The target was the MIR domain-containing protein from an unclassified Mesorhizobium.

Target sequence: MANFKVETMEGDAVLKSTEVQSNSDVQAAKSAATRPVEPGRAGNGSWLRVTHIASGRTSEFLFA

Starting minibinder sequence: SIADEVVDELKKQGLENFDAFEIIDMAEAMGLSAEDSAATYIKVASLIGGIDTLLGFLIHVKDPDAKKILRKKYDELKRQQ

Modelled complex:
């Protein structure tokens, strides 16, 4: 288990931020999202940014 | 197998104490082959978080040979859903 910050993004703006514990960023994104998500980033629009807090590594997720 | 030995050691330490990034970093630091690394990631995923954990390994593993093995396994599991 690790702590992940999950930010709901609109373009480059952070609309919402939450923290979850998970074994992976994929699980963190899915646990924080109310809709299906997959790895990847839209050029504009809504997406999720997941940060592995201990390392600072980030991942991007689209709404499916 | 080497993967079984690695996972057995992780279980002794408490498998829940690890995350996918730490396991990737550990396998790389140990110098595991692509095959042994992928087998380790697949076995860990089967024990914690299933297909979602496997996807977490797949998107972050840099070794293209290990990544290819993981993608094949991921596609197989997706077909079974």
């Amino acid at each position: 288990m690790a702590n992940f910050k999950v930010e709901t993004m609109e373009g480059d703006a952070v609309l919402k931020s939450t923290e979850v514990q998970s074994n992976s960023d994929v699980q963190a994104a899915k646990s924080a999202a109310t809709r299906p998500v997959e790895p990847g980033r839209a050029g504009n629009g809504s997406w999720l940014r997941v940060t592995h807090i201990a390392s600072g590594r980030t991942s991007e997720f689209l709404f499916a | 197998s080497i993967a079984d030995e690695v996972v057995d050691e992780l279980k002794k330490q408490g498998l829940e104490n690890f995350d996918a990034f730490e396991i990737i970093d550990m396998a790389e630091a140990m110098g595991l082959s692509a095959e042994d690394s992928a087998a380790t990631y697949i076995k860990v995923a089967s024990l914690i978080g299933g297909i979602d954990t496997l996807l977490g390994f797949l998107i972050h593993v840099k070794d293209p040979d290990a990544k290819k093995i993981l993608r094949k396994k991921y596609d197989e599991l997706k077909r079974q859903q």

All structures and binding outcomes described here were computed predictions rather than measurements.

## Design 1

Judged against the starting sequence, the Glu16Asp, Asp19Gly and Phe21Glu variant's predicted hold on the target was far looser. No reliable complex was obtained, and the mutations were dropped. Binder Asp19 had hydrogen-bonded to target His52, while binder Phe21 had rested against target His52 and Arg57. Losing that bond and the aromatic ring plausibly mattered, although the individual effects were not separated.

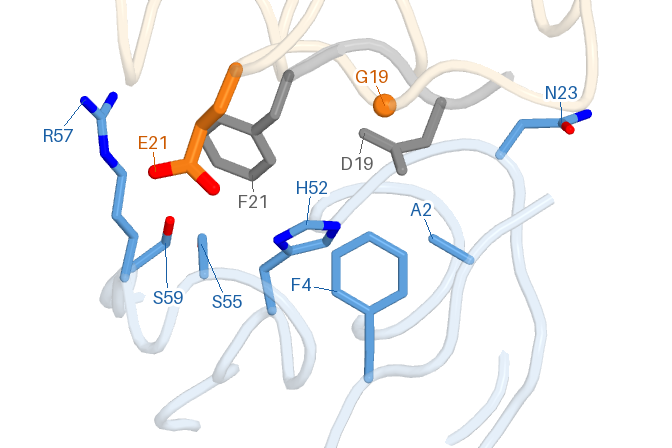
Phe21Glu and Asp19Gly near target Asn23, His52 and Arg57, with old side chains in gray, new ones in orange and target residues in blue. Only one of the repeated predictions is pictured each time, with dashes for its possible hydrogen bonds; the discussion ignores those that don't recur across predictions.

## Design 2

Ala20Glu left the design a stronger predicted binder. Position 20, in the binder's second helix, kept its backbone hydrogen bond with target Asn23. The longer side chain also reached target Ser24 and hydrogen-bonded to the backbone of target Asp25, gains that apparently outweighed the proximity of two negative charges. This design became the parent sequence, meaning the best so far and the basis for further mutations.

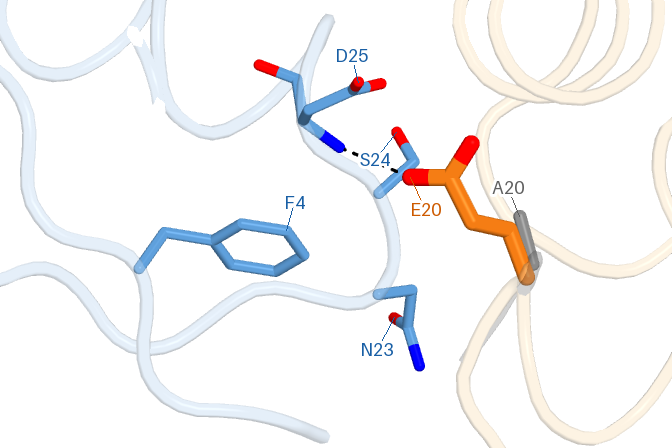
Ala20Glu with target Phe4, Asn23, Ser24 and Asp25.

## Design 3

Carrying Glu16Asp and Leu55Phe, the binder was predicted to bind far worse than the parent sequence. It could not be placed with confidence, and neither mutation was kept. Binder Glu16 had held target Met1 through its backbone, whereas Leu55, in the binder's fourth helix, had lain against target Val26 and Pro39. A rigid ring may have fitted that nonpolar patch poorly, but an effect of Asp16 on its loop was equally possible.

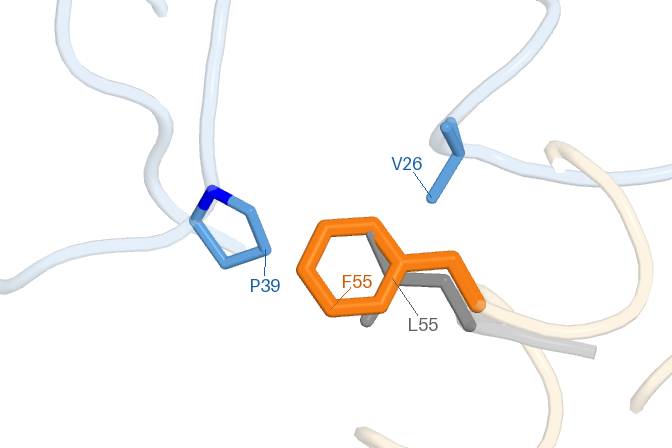
Leu55Phe with target Val26 and Pro39.

## Design 4

With Glu20Ser, Asp52Thr and Lys78Arg, the binder's modelled engagement with the target faded sharply. No dependable binding mode emerged, so the parent sequence stood. Threonine could not reproduce the salt bridge from binder Asp52 to target Lys30, and serine lacked the reach of binder Glu20. Binder Lys78 had made no persistent target contact, which made its replacement a less likely cause.

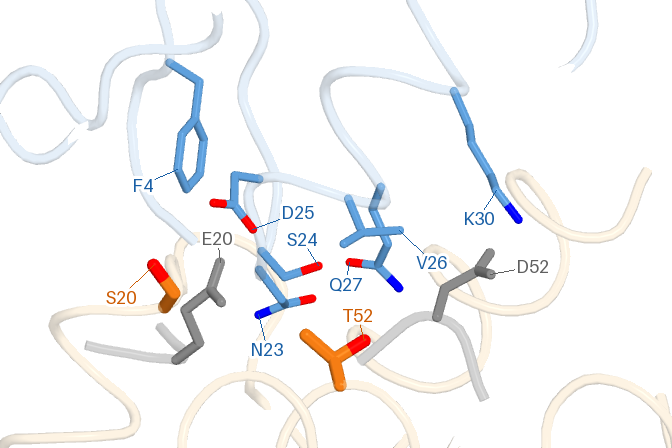
Glu20Ser and Asp52Thr, overlaid on the parent complex, near target Ser24, Asp25, Val26 and Lys30.

## Design 5

Relative to the parent sequence, Asn17Leu, Asp25Ile and Leu55Arg conferred greatly diminished predicted binding. The complex was poorly defined and the design was discarded. Isoleucine removed the charge that had paired binder Asp25 with target Arg57, and arginine put a charge where binder Leu55 had met nonpolar target Val26 and Pro39. Either could have been costly, whereas binder Asn17 had only grazed target Met1.

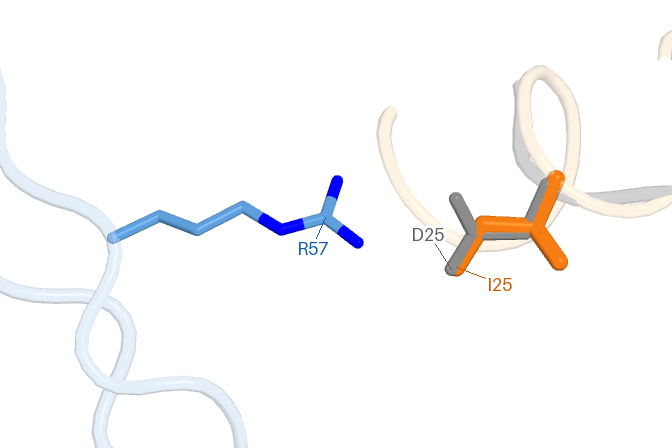
Binder Asp25Ile, overlaid on the parent complex, with target Arg57.

## Design 6

Against the parent sequence, Val6Ile and Gly56Ser were predicted to yield a better binder. Gly56, in the binder's fourth helix, had scarcely reached the target. Serine hydrogen-bonded to target Ser24 and Asp25 and to the backbone of target Val26. Binder Asp52 also gained contact with target Gln27, while binder Phe18 and Ile48 lost interactions with target Asn23.

A small hydroxyl-bearing side chain appeared well suited to this polar site. Because binder position 6 made no lasting target contact, serine was the likelier contributor, though it was not tested alone. Both mutations were carried forward.

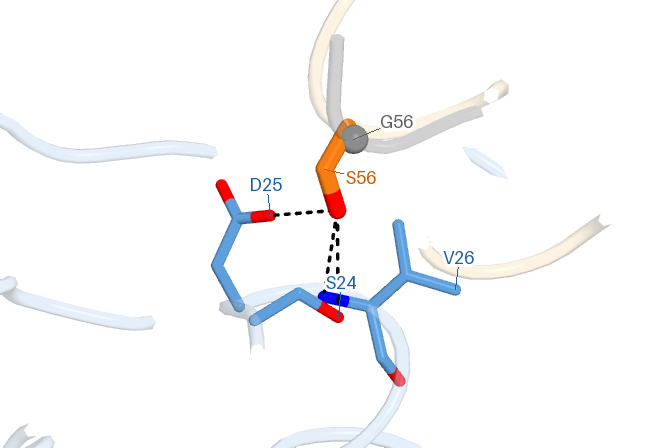
Gly56Ser with target Ser24, Asp25 and Val26.

## Design 7

The Ile59Tyr and Ala66Val variant's predicted hold on the target was looser than that of the parent sequence. Binder Ile59 had contacted target Pro39 and Phe61. Tyrosine instead contacted target Pro39 and Ser59 and hydrogen-bonded to the backbone of target Glu60, and binder His60 gained a bond to target Ser59. Binder position 66 had no stable target contact before or after. These contacts did not explain the decline, and the pair was not retained.

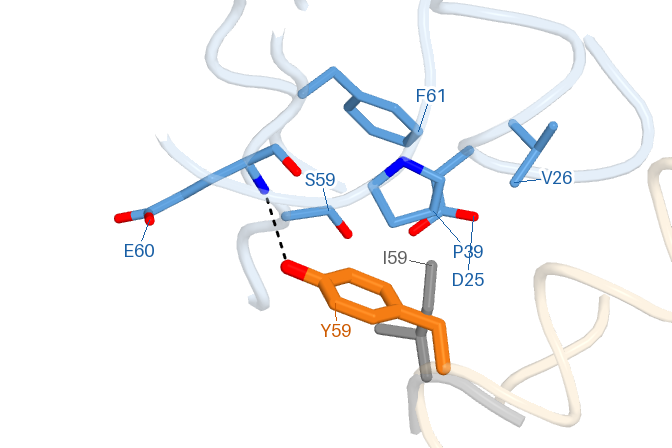
Ile59Tyr near target Pro39, Ser59, Glu60 and Phe61.

## Design 8

Glu20Ala, Glu22Asp and Glu28Arg left the design a much stronger predicted binder. All three lay in the binder's second helix. In the current parent sequence, Glu20 still sat close to the like-charged target Asp25 but no longer showed its earlier hydrogen bonds. Restoring alanine removed that charge, preserved contact with target Ser24 and recovered the backbone bond with target Asn23. Binder Asp19 regained contact with the same asparagine, although binder Ser56 lost its bonds to target Ser24 and Val26.

Relief of repulsion was a plausible explanation, since glutamate had been favored only while it made a compensating bond. Binder positions 22 and 28 formed no consistent target contacts but may have contributed indirectly. All three mutations entered the parent sequence.

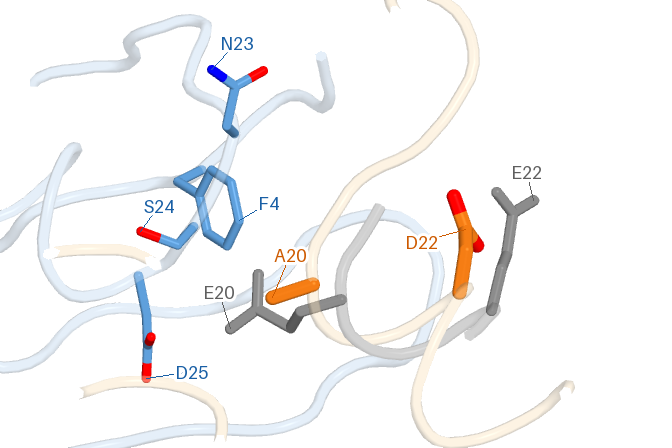
Glu20Ala and Glu22Asp with target Phe4, Asn23, Ser24 and Asp25.

## Design 9

Carrying Asp25Asn, Leu55Tyr and Ile59Glu, the binder was expected to bind far worse than the parent sequence. Its placement was uncertain and it was set aside. Neutral asparagine could not maintain the salt bridge to target Arg57. The other two mutations brought a bulky phenol and a carboxylate to the nonpolar surface around target Pro39, so several losses may have combined.

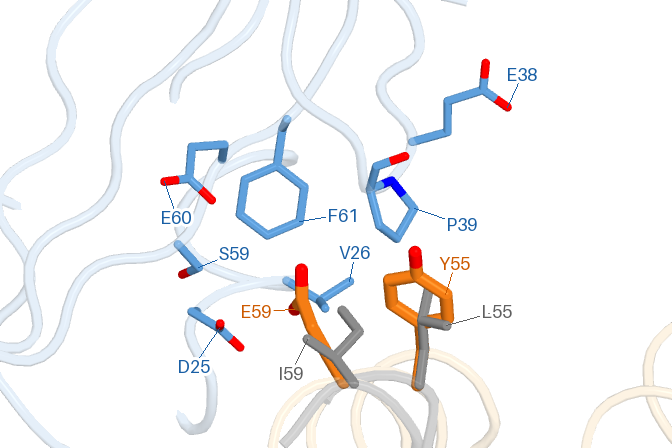
Leu55Tyr and Ile59Glu, overlaid on the parent complex, near target Val26, Glu38, Pro39 and Phe61.

## Design 10

The Asp52Ile variant's predicted engagement with the target faded severely. No credible complex was found, and aspartate was retained. In the binder's fourth helix, Asp52 had lain against target Val26 and Lys30 and formed a salt bridge with the lysine. As the only mutation, Asp52Ile accounted for the loss, suggesting that a branched hydrophobic group could not stand in for the charge pair.

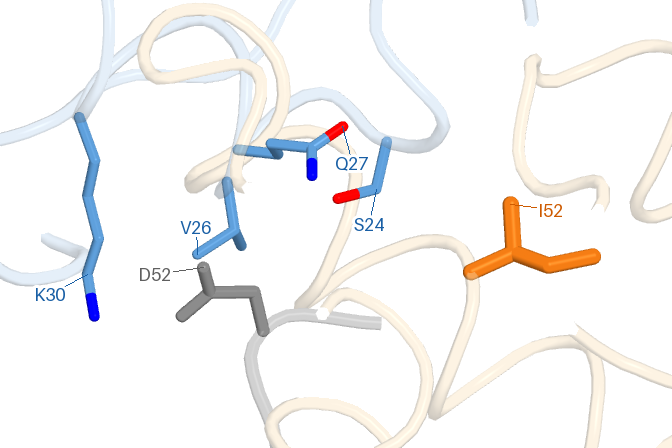
Asp52Ile, overlaid on the parent complex, with target Ser24, Val26, Gln27 and Lys30.

## Design 11

Judged against the parent sequence, Asp19Pro and Ser56Tyr conferred much weaker computed binding. The model gave no trustworthy arrangement, and both were dropped. Proline removed the side chain that had bonded to target His52 and would have constrained the binder's loop. Tyrosine was probably too large for the space in which binder Ser56 had bonded to target Asp25.

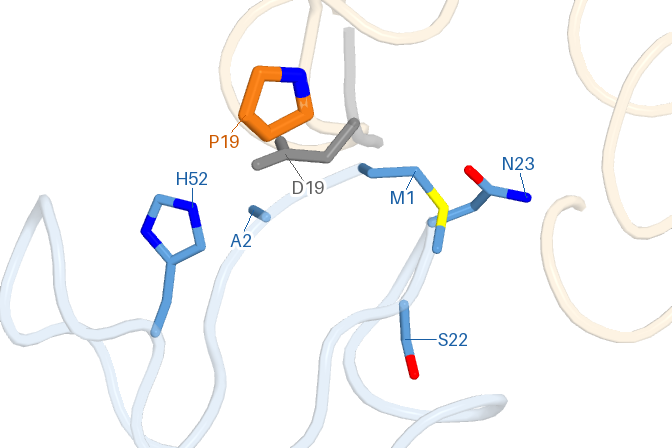
Asp19Pro, overlaid on the parent complex, near target Ala2, Asn23 and His52.

## Design 12

Asp19Gln, Gly49Asp and His60Tyr were predicted to make a far poorer binder than the parent sequence. Binder Gln19 touched target His52 but hydrogen-bonded to the backbone of target Asn23 instead. Binder Asp49 added a bond to target Gln27, and binder Tyr60 preserved one to target Asp25.

Despite some new packing elsewhere, the backbone bonds from binder Phe18 to target Met1 and from binder Ala20 to target Asn23 disappeared. Disturbance of this backbone pairing may have outweighed the gains, and the design was not kept.

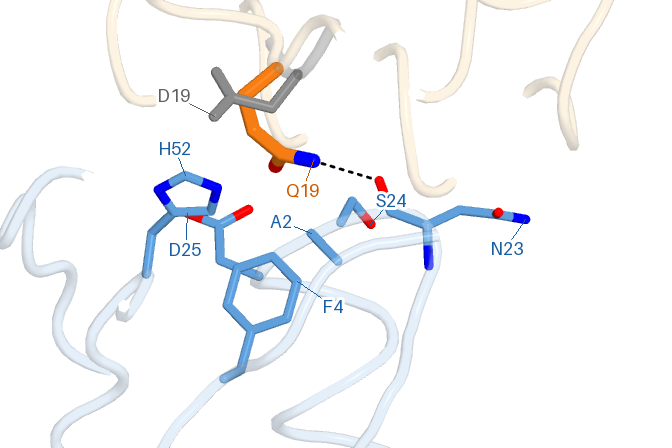
Asp19Gln, with the parent binder overlaid on the new complex, near target Ala2, Asn23 and His52.

## Design 13

With Glu16Gln and Ser56Arg, the binder's modelled hold on the target was far looser. No well-defined complex resulted, and the parent sequence stood. Glutamine could in principle have preserved the backbone bond to target Met1. Arginine complemented the charge of target Asp25, but its length may have prevented the close approach that serine allowed.

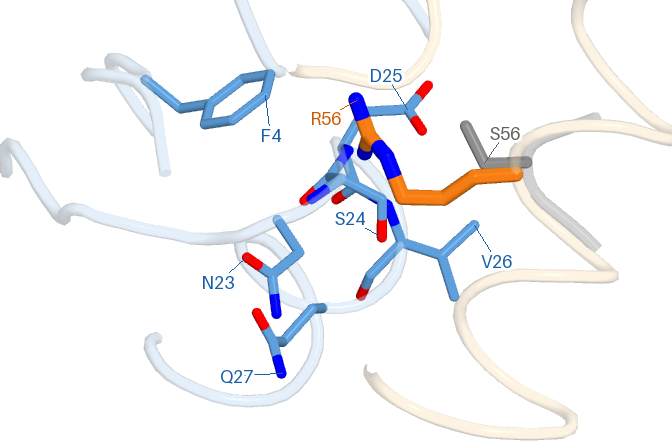
Ser56Arg, overlaid on the parent complex, near target Ser24, Asp25 and Val26.

## Design 14

Phe18Tyr, Asp19Lys and Ser56Lys left the design a much weaker predicted binder. It could not be positioned reliably and was discarded. Binder Phe18 had bonded to target Met1 through its backbone, while binder Asp19 and Ser56 had bonded to target His52 and Asp25, respectively. Long, flexible lysines probably could not reproduce the geometry of those two short side chains.

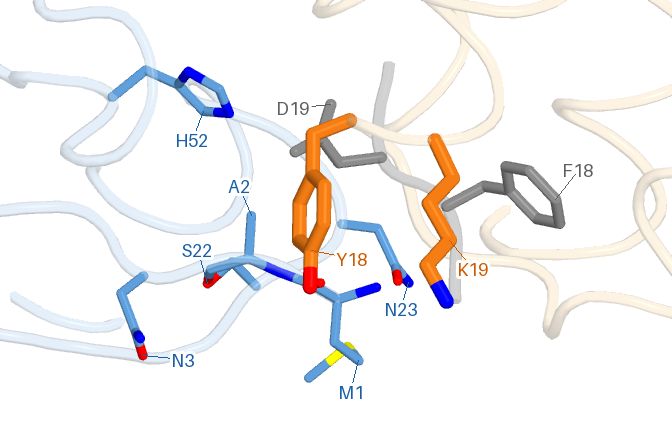
Asp19Lys and Phe18Tyr, overlaid on the parent complex, near target Met1, Ala2, Asn23 and His52.

## Design 15

Carrying Ile59Tyr alone, the binder was predicted to bind better than the parent sequence. Isoleucine had contacted only target Pro39 in this background. Tyrosine lay against both target Pro39 and Phe61 and hydrogen-bonded to the backbone of target Glu60, apparently suiting a nonpolar patch with a polar edge. Binder Ser56 and His60 also gained packing against target Val26 and Asp25, respectively.

The mutation was carried forward. The contrast with design 7 could have reflected either the absence of Ala66Val or the intervening changes in the binder's second helix.

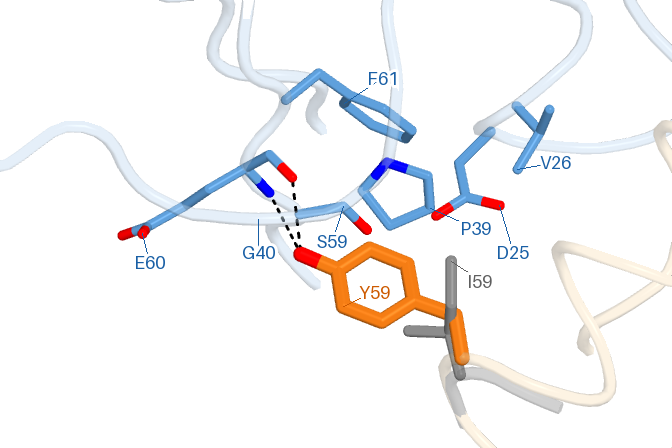
Ile59Tyr near target Pro39, Gly40, Glu60 and Phe61.

## Design 16

The Glu16Arg and Asp25Ser variant's computed engagement with the target fell steeply. Binder Arg16 kept the backbone bond with target Met1, but binder Ser25 lost the salt bridge to target Arg57. Binder Asp19, Ala20 and Phe21 also lost contact with target Asn23, Ser24 and Phe4, respectively. The salt bridge may have braced this whole segment, although an effect of Arg16 was not excluded. Neither mutation was kept.

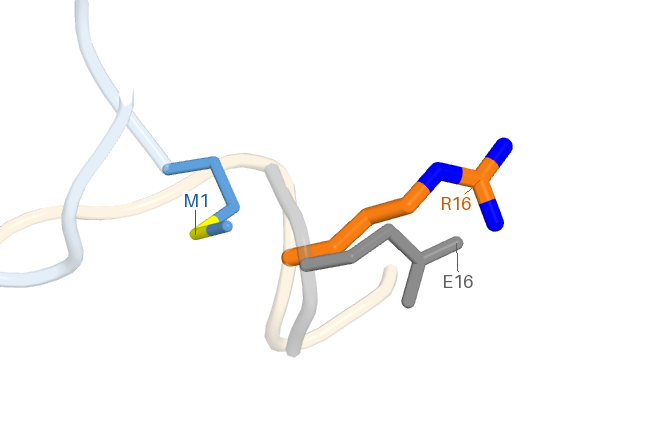
Glu16Arg with target Met1.

## Design 17

Relative to the parent sequence, His60Asp conferred greatly diminished predicted binding. No convincing complex formed, so histidine was retained. In the binder's fourth helix, His60 had rested on target Asp25 and hydrogen-bonded to both it and target Ser59. The shorter aspartate probably failed to span these partners and would have faced a like charge on target Asp25.

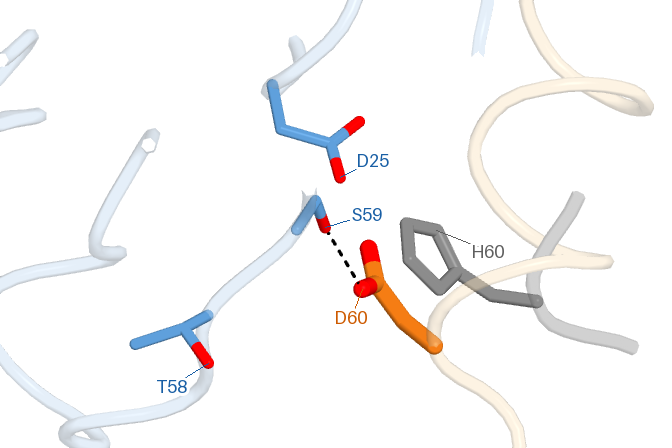
His60Asp with target Asp25, Thr58 and Ser59.

## Design 18

Against the parent sequence, Glu16Leu and Ser56Lys were predicted to give a far poorer binder. The binding mode was unresolved and both were dropped. Binder Ser56 had bonded to target Asp25 and nestled against target Val26. As with the earlier large replacements there, crowding was a reasonable inference, although leucine might also have altered the binder loop beside target Met1.

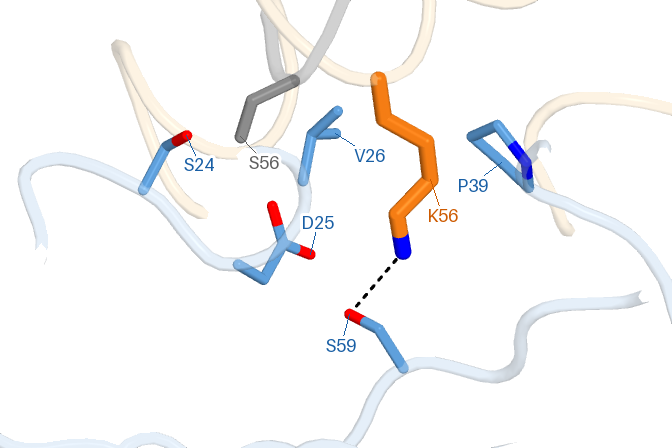
Ser56Lys near target Ser24, Asp25 and Val26.

## Design 19

Judged against the parent sequence, the Ile48Arg variant's predicted hold on the target was far looser. This binder loop position only brushed target Asn23 with either side chain, so its own contacts did not explain the result. Elsewhere, binder Tyr59 gained contact with target Ser59, but binder Phe18 lost its backbone bond to target Met1, and binder Asp19 and Ala20 lost packing against target Asn23 and Ser24. Arginine may have shifted that segment indirectly, and it was not retained.

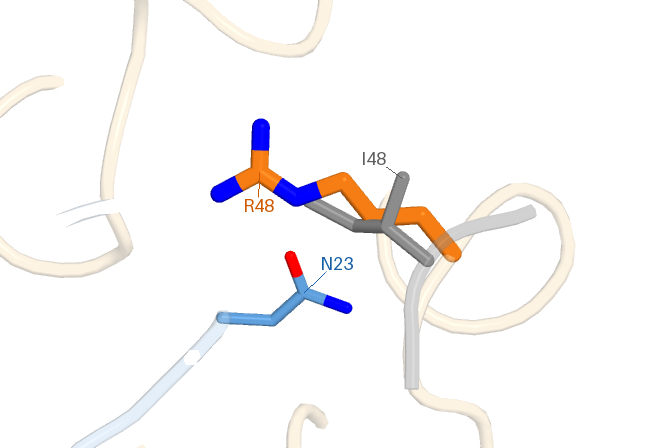
Ile48Arg with target Asn23.

## Final sequence and predicted preferences

Design 15 was the best overall and was predicted to bind far better than the starting sequence, with a confidently modelled interface. It carried Val6Ile, Glu22Asp, Glu28Arg, Gly56Ser and Ile59Tyr, with position 20 returned to alanine.

Final sequence: SIADEIVDELKKQGLENFDAFDIIDMARAMGLSAEDSAATYIKVASLIGGIDTLLSFLYHVKDPDAKKILRKKYDELKRQQ

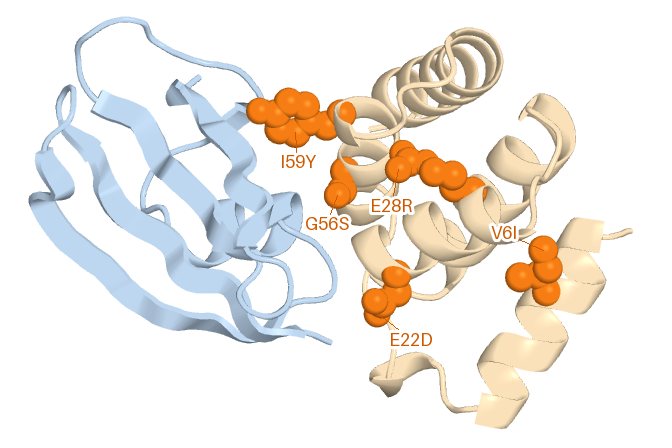
The final complex, with the target in pale blue, the binder in pale orange and side chains that differ from the start as orange spheres.

The predictions favored a binder that engaged the target through two regions. In the first, binder Glu16, Phe18 and Ala20 paired their backbones with target Met1 and Asn23. This pairing was accompanied by a short hydrogen-bonding side chain at binder position 19 for target His52, an aromatic ring at 21 against target Phe4, His52 and Arg57, and an acid at 25 for target Arg57. The separate value of binder Ile6, Asp22 and Arg28 remained unknown, and Arg28 lay near the like charge of target Arg57.

In the second region, the binder's fourth helix, the predictions favored an acid at 52 for target Lys30, leucine at 55 for target Val26 and Pro39, and a small polar residue at 56 for target Asp25. They also favored histidine at 60, bridging target Asp25 and Ser59, and, in the final background, tyrosine at 59 against target Pro39 and Phe61.

The clearest changes to avoid, each tested alone, were Asp52Ile, His60Asp and Ile48Arg. With less certainty, because they appeared only in combinations, the predictions disfavored large side chains at binder position 56, loss of the acid at 25, and the replacements tried for binder Glu16, Asp19 and Leu55.